# Supplementary note: single and combined edits to a minibinder against ribosome-binding factor A

The most distinctive residue of this site is a phenylalanine, set in a loop among small, greasy and polar neighbors. It belongs to ribosome-binding factor A from Bacteria division WOR-3, a protein whose family assists maturation of the small ribosomal subunit. The sequence used may be one domain of it. Both the structures and the outcomes below were computed, not measured, so whether any design really binds is unknown.

Target sequence: MQYRERRVADAIRDIVADIILTKIADPGVGFVTVTRCSLSRDLRNATIYFSAMGDEEERQRSLAHLEHARGFIRHQLGLRLKMKFLPDIHFELDEILAQEQRIGKLLDELNPKPETEPQPGNEENN

Starting binder, 85 residues: MSPEAQEIQRLGPLVFANVLRIRASGKDIPMSEQSQENLRKIIKYLLENSKDEEMRRQASAIKGLDTVEGAERVLKLAQKHLRAQ

Computed backbone of the complex, before any changes:
């Protein structure tokens, strides 16, 4: 059943990403990209993880605007996803991607790149 | 929202996704050709439609659209412009 849950989660991820891109005209959402979806085993709750451009305040603003649009997004998802139960939709900033980016920086420092050495406090400059 | 602003709202996330993919790779690879074209469209819109002279000056000065850094500068200006609408 993890296999079915994974396929459904991938479909929800892709459909929600398209809805956000093409159906949401709210500039308060900002520039975001959906990165993954986690679906509960009973298929009743879907968490949409996304990355947002900007500092922490701007990222939290993007989250708040997506949460405000949750009902609309779920409705649009229901028009395209033919499931017996349409899951409730939740949005979260993708902390795993931020962690992977930090790990990637460490690996880059172990494989020669520009002359820059690892620096405490010079973490995610971009 | 104007048709031009709607286009930036559509293009910005696509460029941002390319930025994220490149950064996650840990490799120094260029922005895709599609993203570079999208960035040029965004700059053109800002130059033609922003009433903020400083924003137009900054948009005209951005170089290196084939780099993540150049792309992020464009995206920051674009997002600021849209949120001021």
């Amino acid at each position: 059943m993890q296999y079915r849950e994974r396929r459904v989660a991938d479909a929800i991820r892709d459909i929600v990403a398209d809805i956000i891109l093409t159906k949401i005209a709210d500039p308060g959402v900002g520039f975001v990209t959906v990165t993954r979806c986690s679906l509960s085993r009973d298929l009743r709750n879907a968490t949409i993880y996304f990355s947002a451009m900007g500092d922490e305040e701007e990222r939290q603003r993007s989250l708040a605007h997506l949460e405000h649009a949750r009902g609309f997004i779920r409705h649009q998802l229901g028009l395209r996803l033919k499931m017996k139960f349409l899951p409730d939709i939740h949005f979260e900033l993708d902390e795993i991607l931020a962690q992977e980016q930090r790990i990637g920086k460490l690996l880059d420092e172990l494989n020669p790149k520009p002359e820059t050495e690892p620096q405490p406090g010079n973490e995610e400059n971009n | 929202m104007s048709p031009e602003a709607q286009e930036i709202q559509r293009l910005g996330p696509l460029v941002f996704a390319n930025v994220l993919r490149i950064r996650a790779s840990g490799k120094d690879i260029p922005m895709s050709e599609q993203s570079q074209e999208n960035l040029r469209k965004i700059i053109k819109y800002l130059l033609e439609n922003s009433k903020d002279e400083e924003m137009r000056r900054q948009a005209s000065a951005i170089k290196g659209l084939d780099t993540v850094e150049g792309a992020e500068r464009v995206l920051k200006l674009a997002q600021k412009h849209l949120r001021a609408q």

The phenylalanine is target Phe31. In the starting model, binder helices 1 and 4 covered it: Phe16 and Pro13 from helix 1, and Leu75, Ala78, Gln79 and Leu82 from helix 4. Phe16 also reached target Val32, Thr33, Ser51, Ala52 and Met53. Binder Leu14 lay against target Leu21, and Leu20 against target Thr33 and Leu97. Near the edge, binder Gln9 and Gln79 hydrogen-bonded to the backbone of target Gly30 and Phe31, while Arg83 bonded to the backbone of Gly28, paired with target Glu58 and sat close to the like-charged target Arg61. Each step below edited the incumbent, the best design so far.

## Step 1: L82D

L82D, in binder helix 4, ranked worse than the starting design, which remained the incumbent. Leu82 had rested against target Phe31. Asp82 made only slight contact with Phe31 and Pro27, the pose shifted, and binder Phe16 lost its contact with target Thr33. A likely reason is that a short, charged side chain is a poor partner for an aromatic ring.

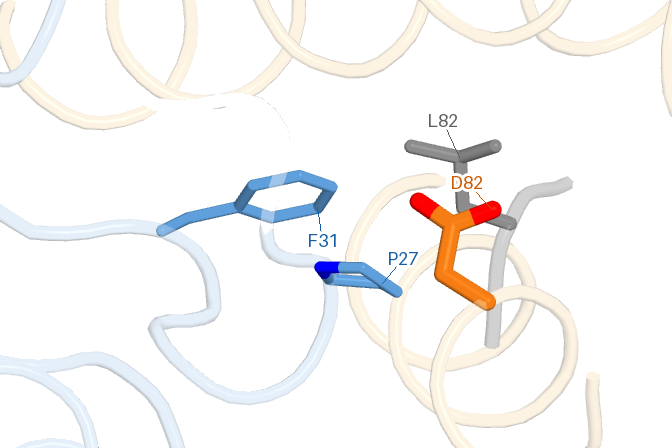
Close-up of L82D with target Pro27 and Phe31; the old side chain is gray, the new one orange and the target's residues blue. These views use one predicted model apiece and draw its polar contacts as dashes; the text goes by what most predictions agree on, which may be fewer bonds.

## Step 2: K41E

K41E, in binder helix 2, ranked better and became the incumbent. Neither Lys41 nor Glu41 had a lasting contact with the target, although the edit reversed the charge. The one recorded change was a loss: binder Arg83 no longer formed its salt bridge with target Glu58. The contacts therefore do not explain the gain.

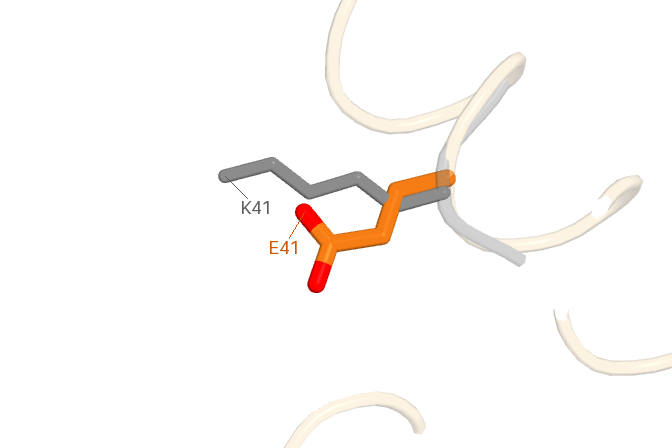
Close-up of K41E, where no target residue is close enough to be drawn.

## Step 3: D28E

D28E, in the loop after binder helix 1, ranked worse, so the incumbent kept Asp28. The edit preserved the charge and lengthened the side chain, and neither version held on to the target. Elsewhere, Arg83 regained its salt bridge with target Glu58 but lost its hydrogen bond to the backbone of Gly28. Gln79 lost its bond to the backbone of Phe31, and Arg10 left target Leu21. Any effect was presumably indirect.

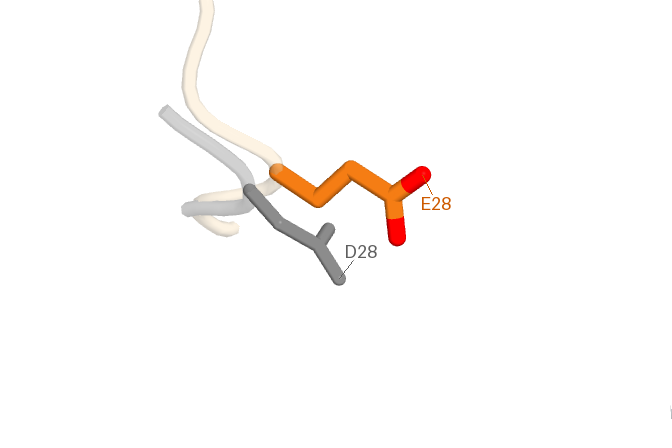
Close-up of D28E, with the old binder laid onto the new pose and no target residue close enough to be drawn.

## Step 4: G12V/P30Q/E72Y

G12V/P30Q/E72Y, in helix 1, the following loop and helix 4, ranked far worse, and the incumbent stood. Gly12 had grazed target Phe31, a contact Val12 lost. Gln30 brushed target Thr22, while position 72 had no firm contact before or after. The binder adopted a different pose. Added bulk at positions 12 and 72 may have contributed, but the three edits were not separated.

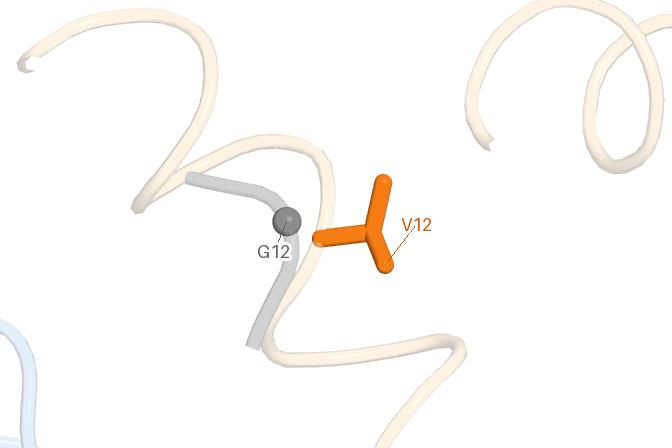
Close-up of G12V, with the old binder laid onto the new pose and no target residue close enough to be drawn.

## Step 5: I8L/F16L/D28E

I8L/F16L/D28E, two helix 1 edits and one loop edit, ranked far worse; the incumbent was unchanged. Ile8 had grazed target Phe31, and Phe16 had covered Phe31, Val32, Ser51, Ala52 and Met53. The model of the variant was too uncertain for its new contacts to be read. D28E had already ranked worse alone, but how much each edit contributed here is unknown.

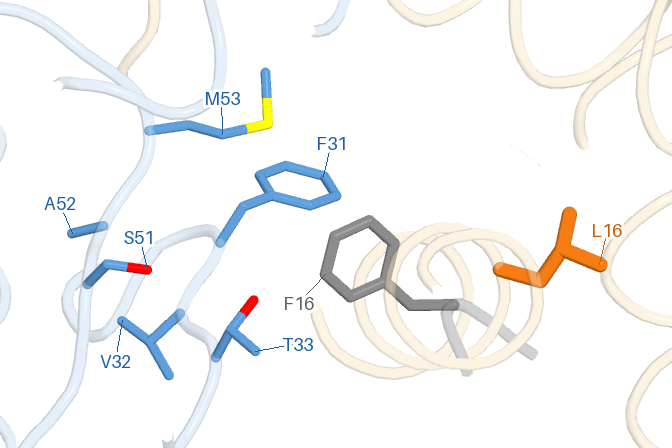
Close-up of F16L with target Phe31, Val32, Thr33, Ser51, Ala52 and Met53.

## Step 6: Q9L/P13K/I29P

Q9L/P13K/I29P, two helix 1 edits and one loop edit, ranked better. All three were carried forward with K41E in the new incumbent. Gln9 had touched the target only lightly, whereas Leu9 settled against target Ala25, Gly30 and Phe31. Lys13 kept Pro13's contacts with Leu21 and Phe31 and added hydrogen bonds to the backbone of Ile20 and Ile24. Position 29 stayed clear of the target. The pose shifted, bringing Gln6 to Ala25 and Leu14 to Leu21. Lysine's greasy stem and charged tip plausibly suited this mixed surface, though the gain belongs to the trio.

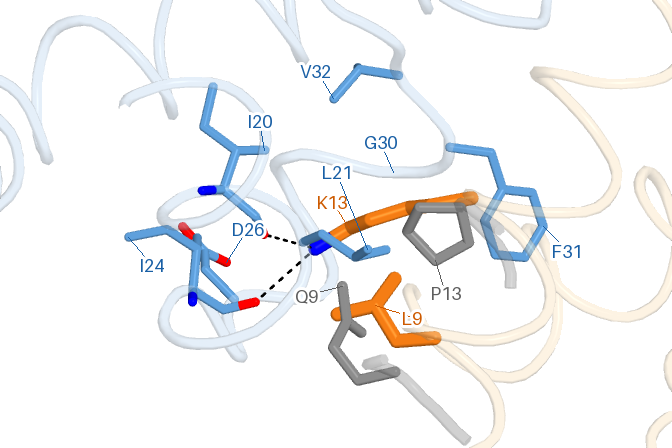
Close-up of P13K and Q9L with target Ile20, Leu21, Ile24, Asp26, Gly30, Phe31 and Val32.

## Step 7: L9M/I22L/A78N

L9M/I22L/A78N, two edits in helix 1 and one in helix 4, ranked worse, leaving the incumbent in place. Met9 exchanged Leu9's contacts with Gly30 and Phe31 for Asp26 and Pro27, keeping Ala25. Asn78 still lay against Phe31, and position 22 met nothing on the target. Gln79 lost its hydrogen bond to the backbone of Phe31, and Arg83 lost one to target Ser62 while gaining contact with Pro27. Putting a polar side chain beside Phe31 may have hurt, but no edit was isolated.

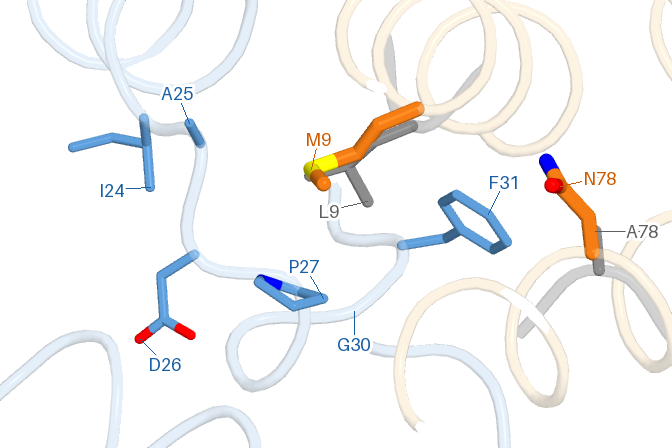
Close-up of L9M and A78N with target Ile24, Ala25, Asp26, Pro27, Gly30 and Phe31.

## Step 8: R23F/K27R/E69A

R23F/K27R/E69A, spread over helix 1, the loop and helix 4, was predicted to be neutral, and the incumbent was retained. Arg23 had only skimmed target Gly121, and Phe23 did not. Arg27 came lightly near target Glu123, and position 69 was out of reach. With so little contact at stake, a level result is unsurprising despite a shifted pose.

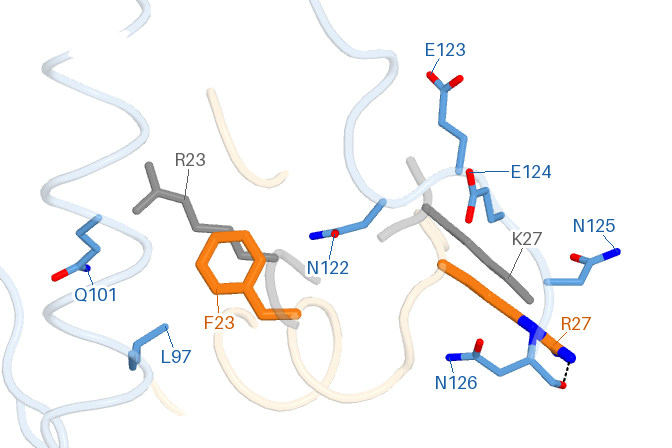
Close-up of R23F and K27R with target Leu97, Gln101, Asn122, Glu123, Glu124, Asn125 and Asn126.

## Step 9: M31Y/L75W/Q79W

M31Y/L75W/Q79W, one loop edit and two in helix 4, ranked far worse than the incumbent, which stayed. Leu75 had rested on target Phe31 and Met53; Gln79 had touched Phe31 and bonded to its backbone. Met31 had no lasting contact. The variant's interface could not be modelled with confidence. Two large tryptophans may have been too bulky for the space beside Phe31, but the step cannot say which edit mattered.

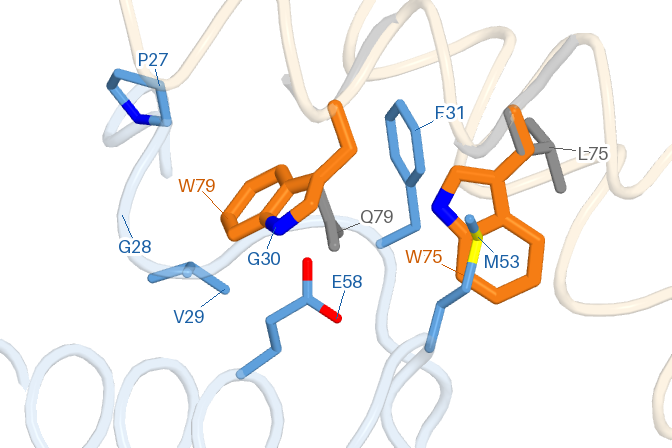
Close-up of Q79W and L75W with target Pro27, Gly28, Val29, Gly30, Phe31, Met53 and Glu58, the variant laid onto the earlier design's pose.

## Step 10: R10K/S25G/V68I

R10K/S25G/V68I, two edits in helix 1 and one in helix 4, ranked about level with the incumbent, which was kept. Lys10 held the same target residue as Arg10, Leu21, and retained the positive charge. Positions 25 and 68 had no firm contact in either version. The similarity of lysine and arginine probably accounts for the unchanged contact.

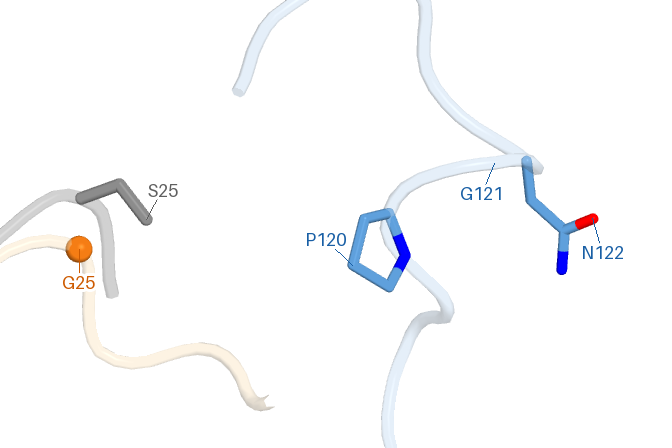
Close-up of S25G with target Pro120, Gly121 and Asn122.

## Step 11: L14I/F16L/I22V

L14I/F16L/I22V, all in helix 1, was predicted to be neutral; the incumbent did not change. Ile14 stayed against target Leu21. Leu16 kept Phe31, Val32, Thr33, Ala52 and Met53, losing only Ser51. Position 22 remained off the target. Gln79 gained contacts with Gly30 and the backbone of Met53, while Arg83 lost its bond to the backbone of Pro27. All three replacements were hydrophobic, which may be why most contacts survived.

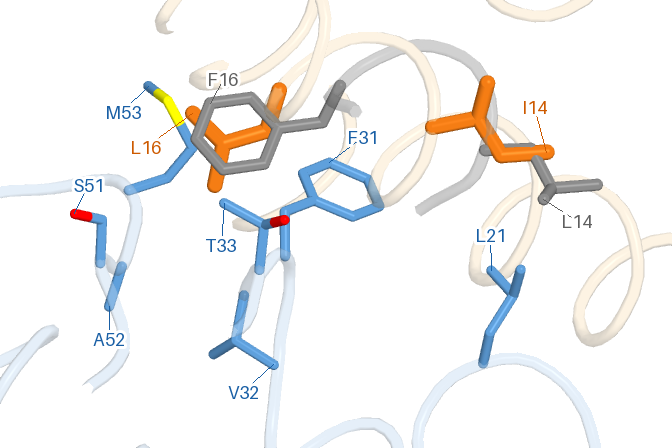
Close-up of F16L and L14I with target Leu21, Phe31, Val32, Thr33, Ser51, Ala52 and Met53.

## Step 12: L14Q/I22F/Q79N

L14Q/I22F/Q79N, two helix 1 edits and one in helix 4, ranked worse, and the incumbent was kept. Gln14 still lay against target Leu21, but as a polar side chain it may have been a weaker partner. Phe22 found no partner on the target. Asn79 kept Phe31 but lost Gln79's bond to its backbone, and Arg83 moved off target Arg61. The blame could not be divided within this step.

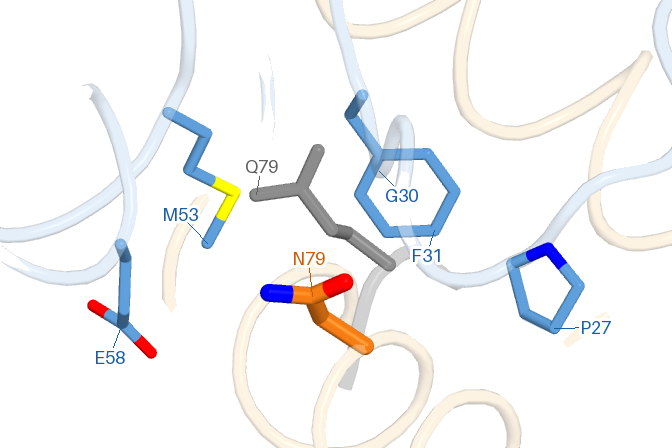
Close-up of Q79N with target Pro27, Gly30, Phe31, Met53 and Glu58.

## Step 13: L14M/D66L/E72K

L14M/D66L/E72K, in helix 1, a loop and helix 4, ranked about the same as the incumbent, which remained. Met14 kept the contact with target Leu21, as another flexible hydrophobic side chain plausibly would. Position 66 never met the target, and Lys72 gave up only Glu72's slight touch on Met53.

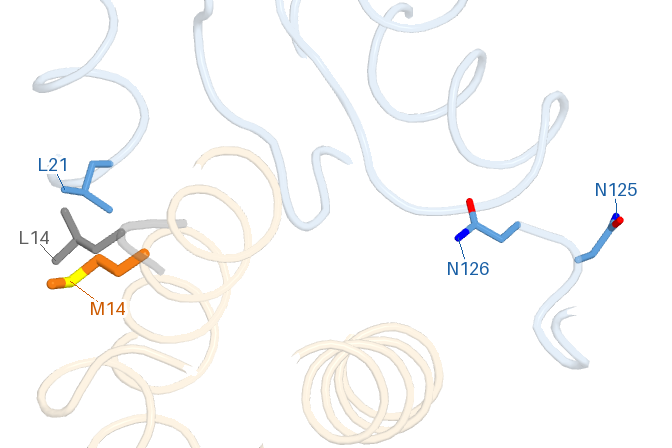
Close-up of L14M with target Leu21, Asn125 and Asn126.

## Step 14: Q79N

Q79N, now alone in helix 4, was predicted to be neutral, so the incumbent kept Gln79. Asn79 lost the bond to the backbone of Phe31 but touched both Phe31 and Met53. Arg83 regained its salt bridge with target Glu58 while losing its bonds to the backbone of Pro27 and Gly28 and its contact with Arg61. These gains and losses may have balanced. Q79N alone therefore does not account for the worse rank of L14Q/I22F/Q79N.

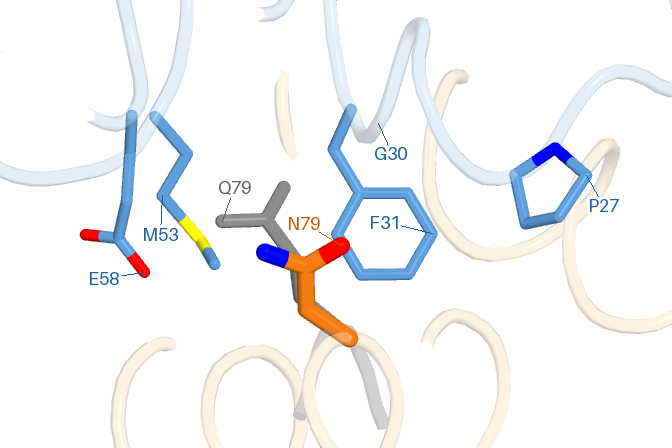
Close-up of Q79N with target Pro27, Gly30, Phe31, Met53 and Glu58.

## Step 15: D28S/M31P/Q79R

D28S/M31P/Q79R, two loop edits and one in helix 4, ranked level with the incumbent, which was retained. Arg79 touched Phe31 and Met53 and formed a salt bridge with target Glu58, as opposite charges allow. Arg83 again lost Pro27, Gly28 and Arg61. The loop positions made no lasting contact, so the new salt bridge brought no predicted net gain in this combination.

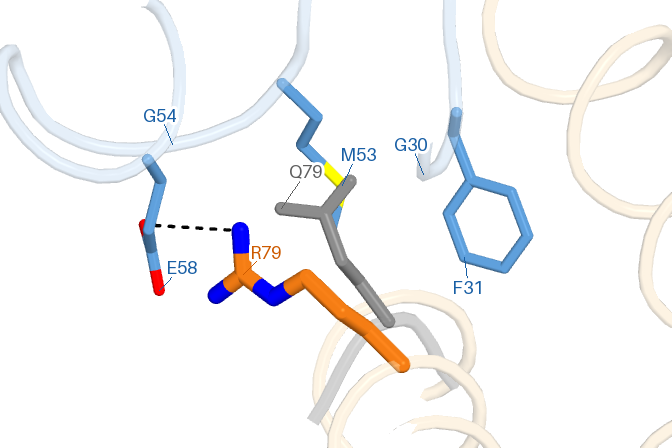
Close-up of Q79R with target Gly30, Phe31, Met53, Gly54 and Glu58.

## Step 16: R21E/P29I/V68P

R21E/P29I/V68P, in helix 1, the loop and helix 4, was predicted to be neutral, and the incumbent stood. None of the three positions held the target before or after, which probably explains the result even with a charge reversal at 21. The pose shifted, and Arg83 gained contact with target Pro27.

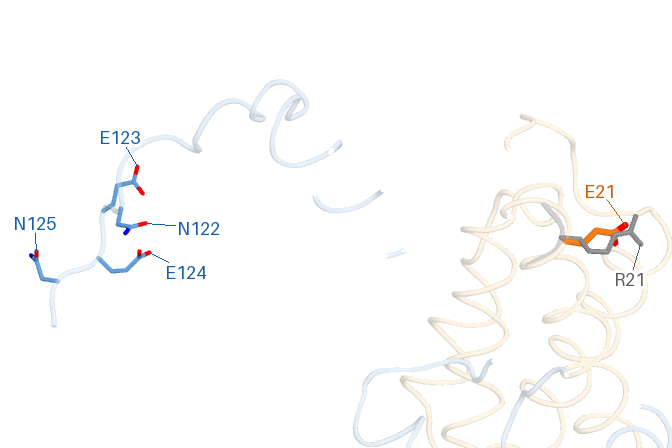
Close-up of R21E with target Asn122, Glu123, Glu124 and Asn125.

## Step 17: L9Q

L9Q, a single edit in helix 1, ranked about the same; the incumbent kept Leu9. Gln9 gave up Leu9's contacts with Gly30 and Phe31, but hydrogen-bonded to the backbone of Ala25 and touched Pro27. Polar bonding may have offset the lost hydrophobic contact. Leucine at this position is thus unlikely to explain the earlier gain of Q9L/P13K/I29P by itself.

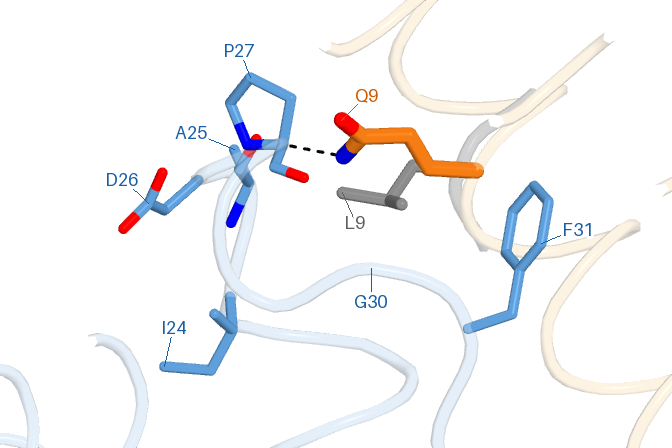
Close-up of L9Q with target Ile24, Ala25, Asp26, Pro27, Gly30 and Phe31.

## Step 18: P30T/E33K/Q34D

P30T/E33K/Q34D, one loop edit and two in helix 2, was predicted to be neutral, leaving the incumbent as it was. No position had a firm target contact in either version. Their distance from the interface probably explains why two changes of charge made little difference.

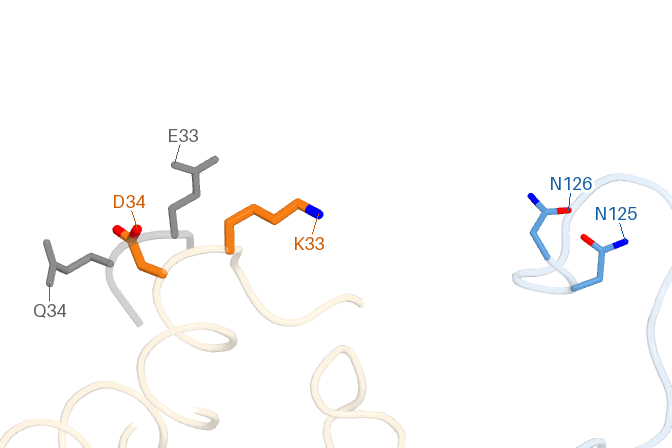
Close-up of Q34D and E33K with target Asn125 and Asn126.

## Step 19: N18E/P29R/V68P

N18E/P29R/V68P, in helix 1, the loop and helix 4, ranked about the same, and the incumbent was not replaced. All three positions stayed free of lasting target contact, which likely explains the small effect. The pose shifted enough for binder Ala17 to meet target Thr33.

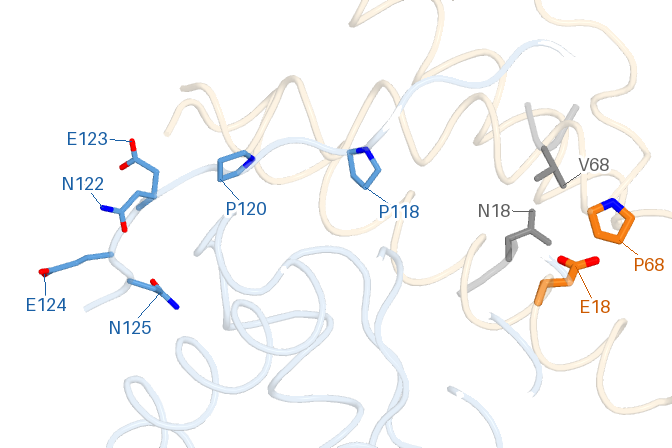
Close-up of N18E and V68P with target Pro118, Pro120, Asn122, Glu123, Glu124 and Asn125.

## The final design

The overall best was the incumbent set at step 6, carrying K41E/Q9L/P13K/I29P. It ranked far better than the starting design, with a confidently predicted interface.

Final binder: MSPEAQEILRLGKLVFANVLRIRASGKDPPMSEQSQENLREIIKYLLENSKDEEMRRQASAIKGLDTVEGAERVLKLAQKHLRAQ

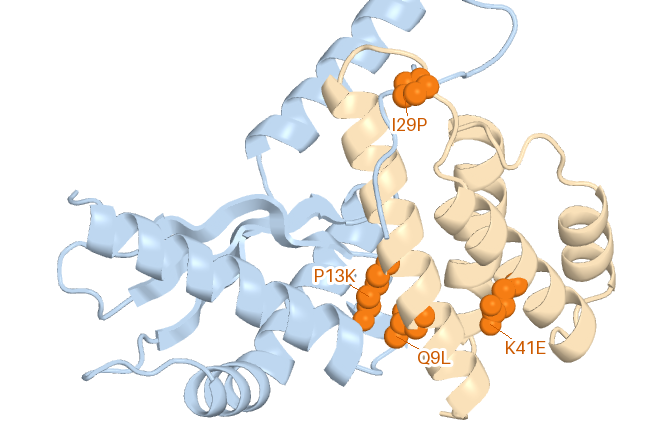
The whole final complex, with the target pale blue, the binder pale orange and the side chains that differ from the start as orange spheres.

## What this target wants from a binder

The predictions favor a hydrophobic cover over target Phe31, built from helices 1 and 4. Leucine at position 82 has the clearest support, because aspartate there ranked worse on its own. Leu75 and Ala78 belong to the same cover; tryptophan at 75 and asparagine at 78 appeared only in combinations that ranked lower, so caution is advised rather than a firm rule. Position 16 wants a large hydrophobic side chain. Phenylalanine served throughout, and leucine was tolerated in one combination but present in another that ranked far worse.

Against target Leu21, position 14 accepted leucine, isoleucine or methionine, while glutamine appeared in a losing combination. Position 10 accepted arginine or lysine. Lysine at 13 is favored for joining hydrophobic contact to backbone hydrogen bonds, though its benefit was never isolated. Position 9 is more flexible, since leucine and glutamine ranked alike.

At the polar edge, glutamine and asparagine were equivalent at position 79, and arginine was tolerated in combination; tryptophan there is a doubtful choice. Arg83 was never edited, and its contacts came and went without a consistent effect on rank.

Away from the interface, most edits were neutral, but not all. K41E ranked better and D28E worse, each alone and neither explained by contacts. The predictions therefore favor keeping Glu41 and avoiding glutamate at 28, and testing even distant edits singly.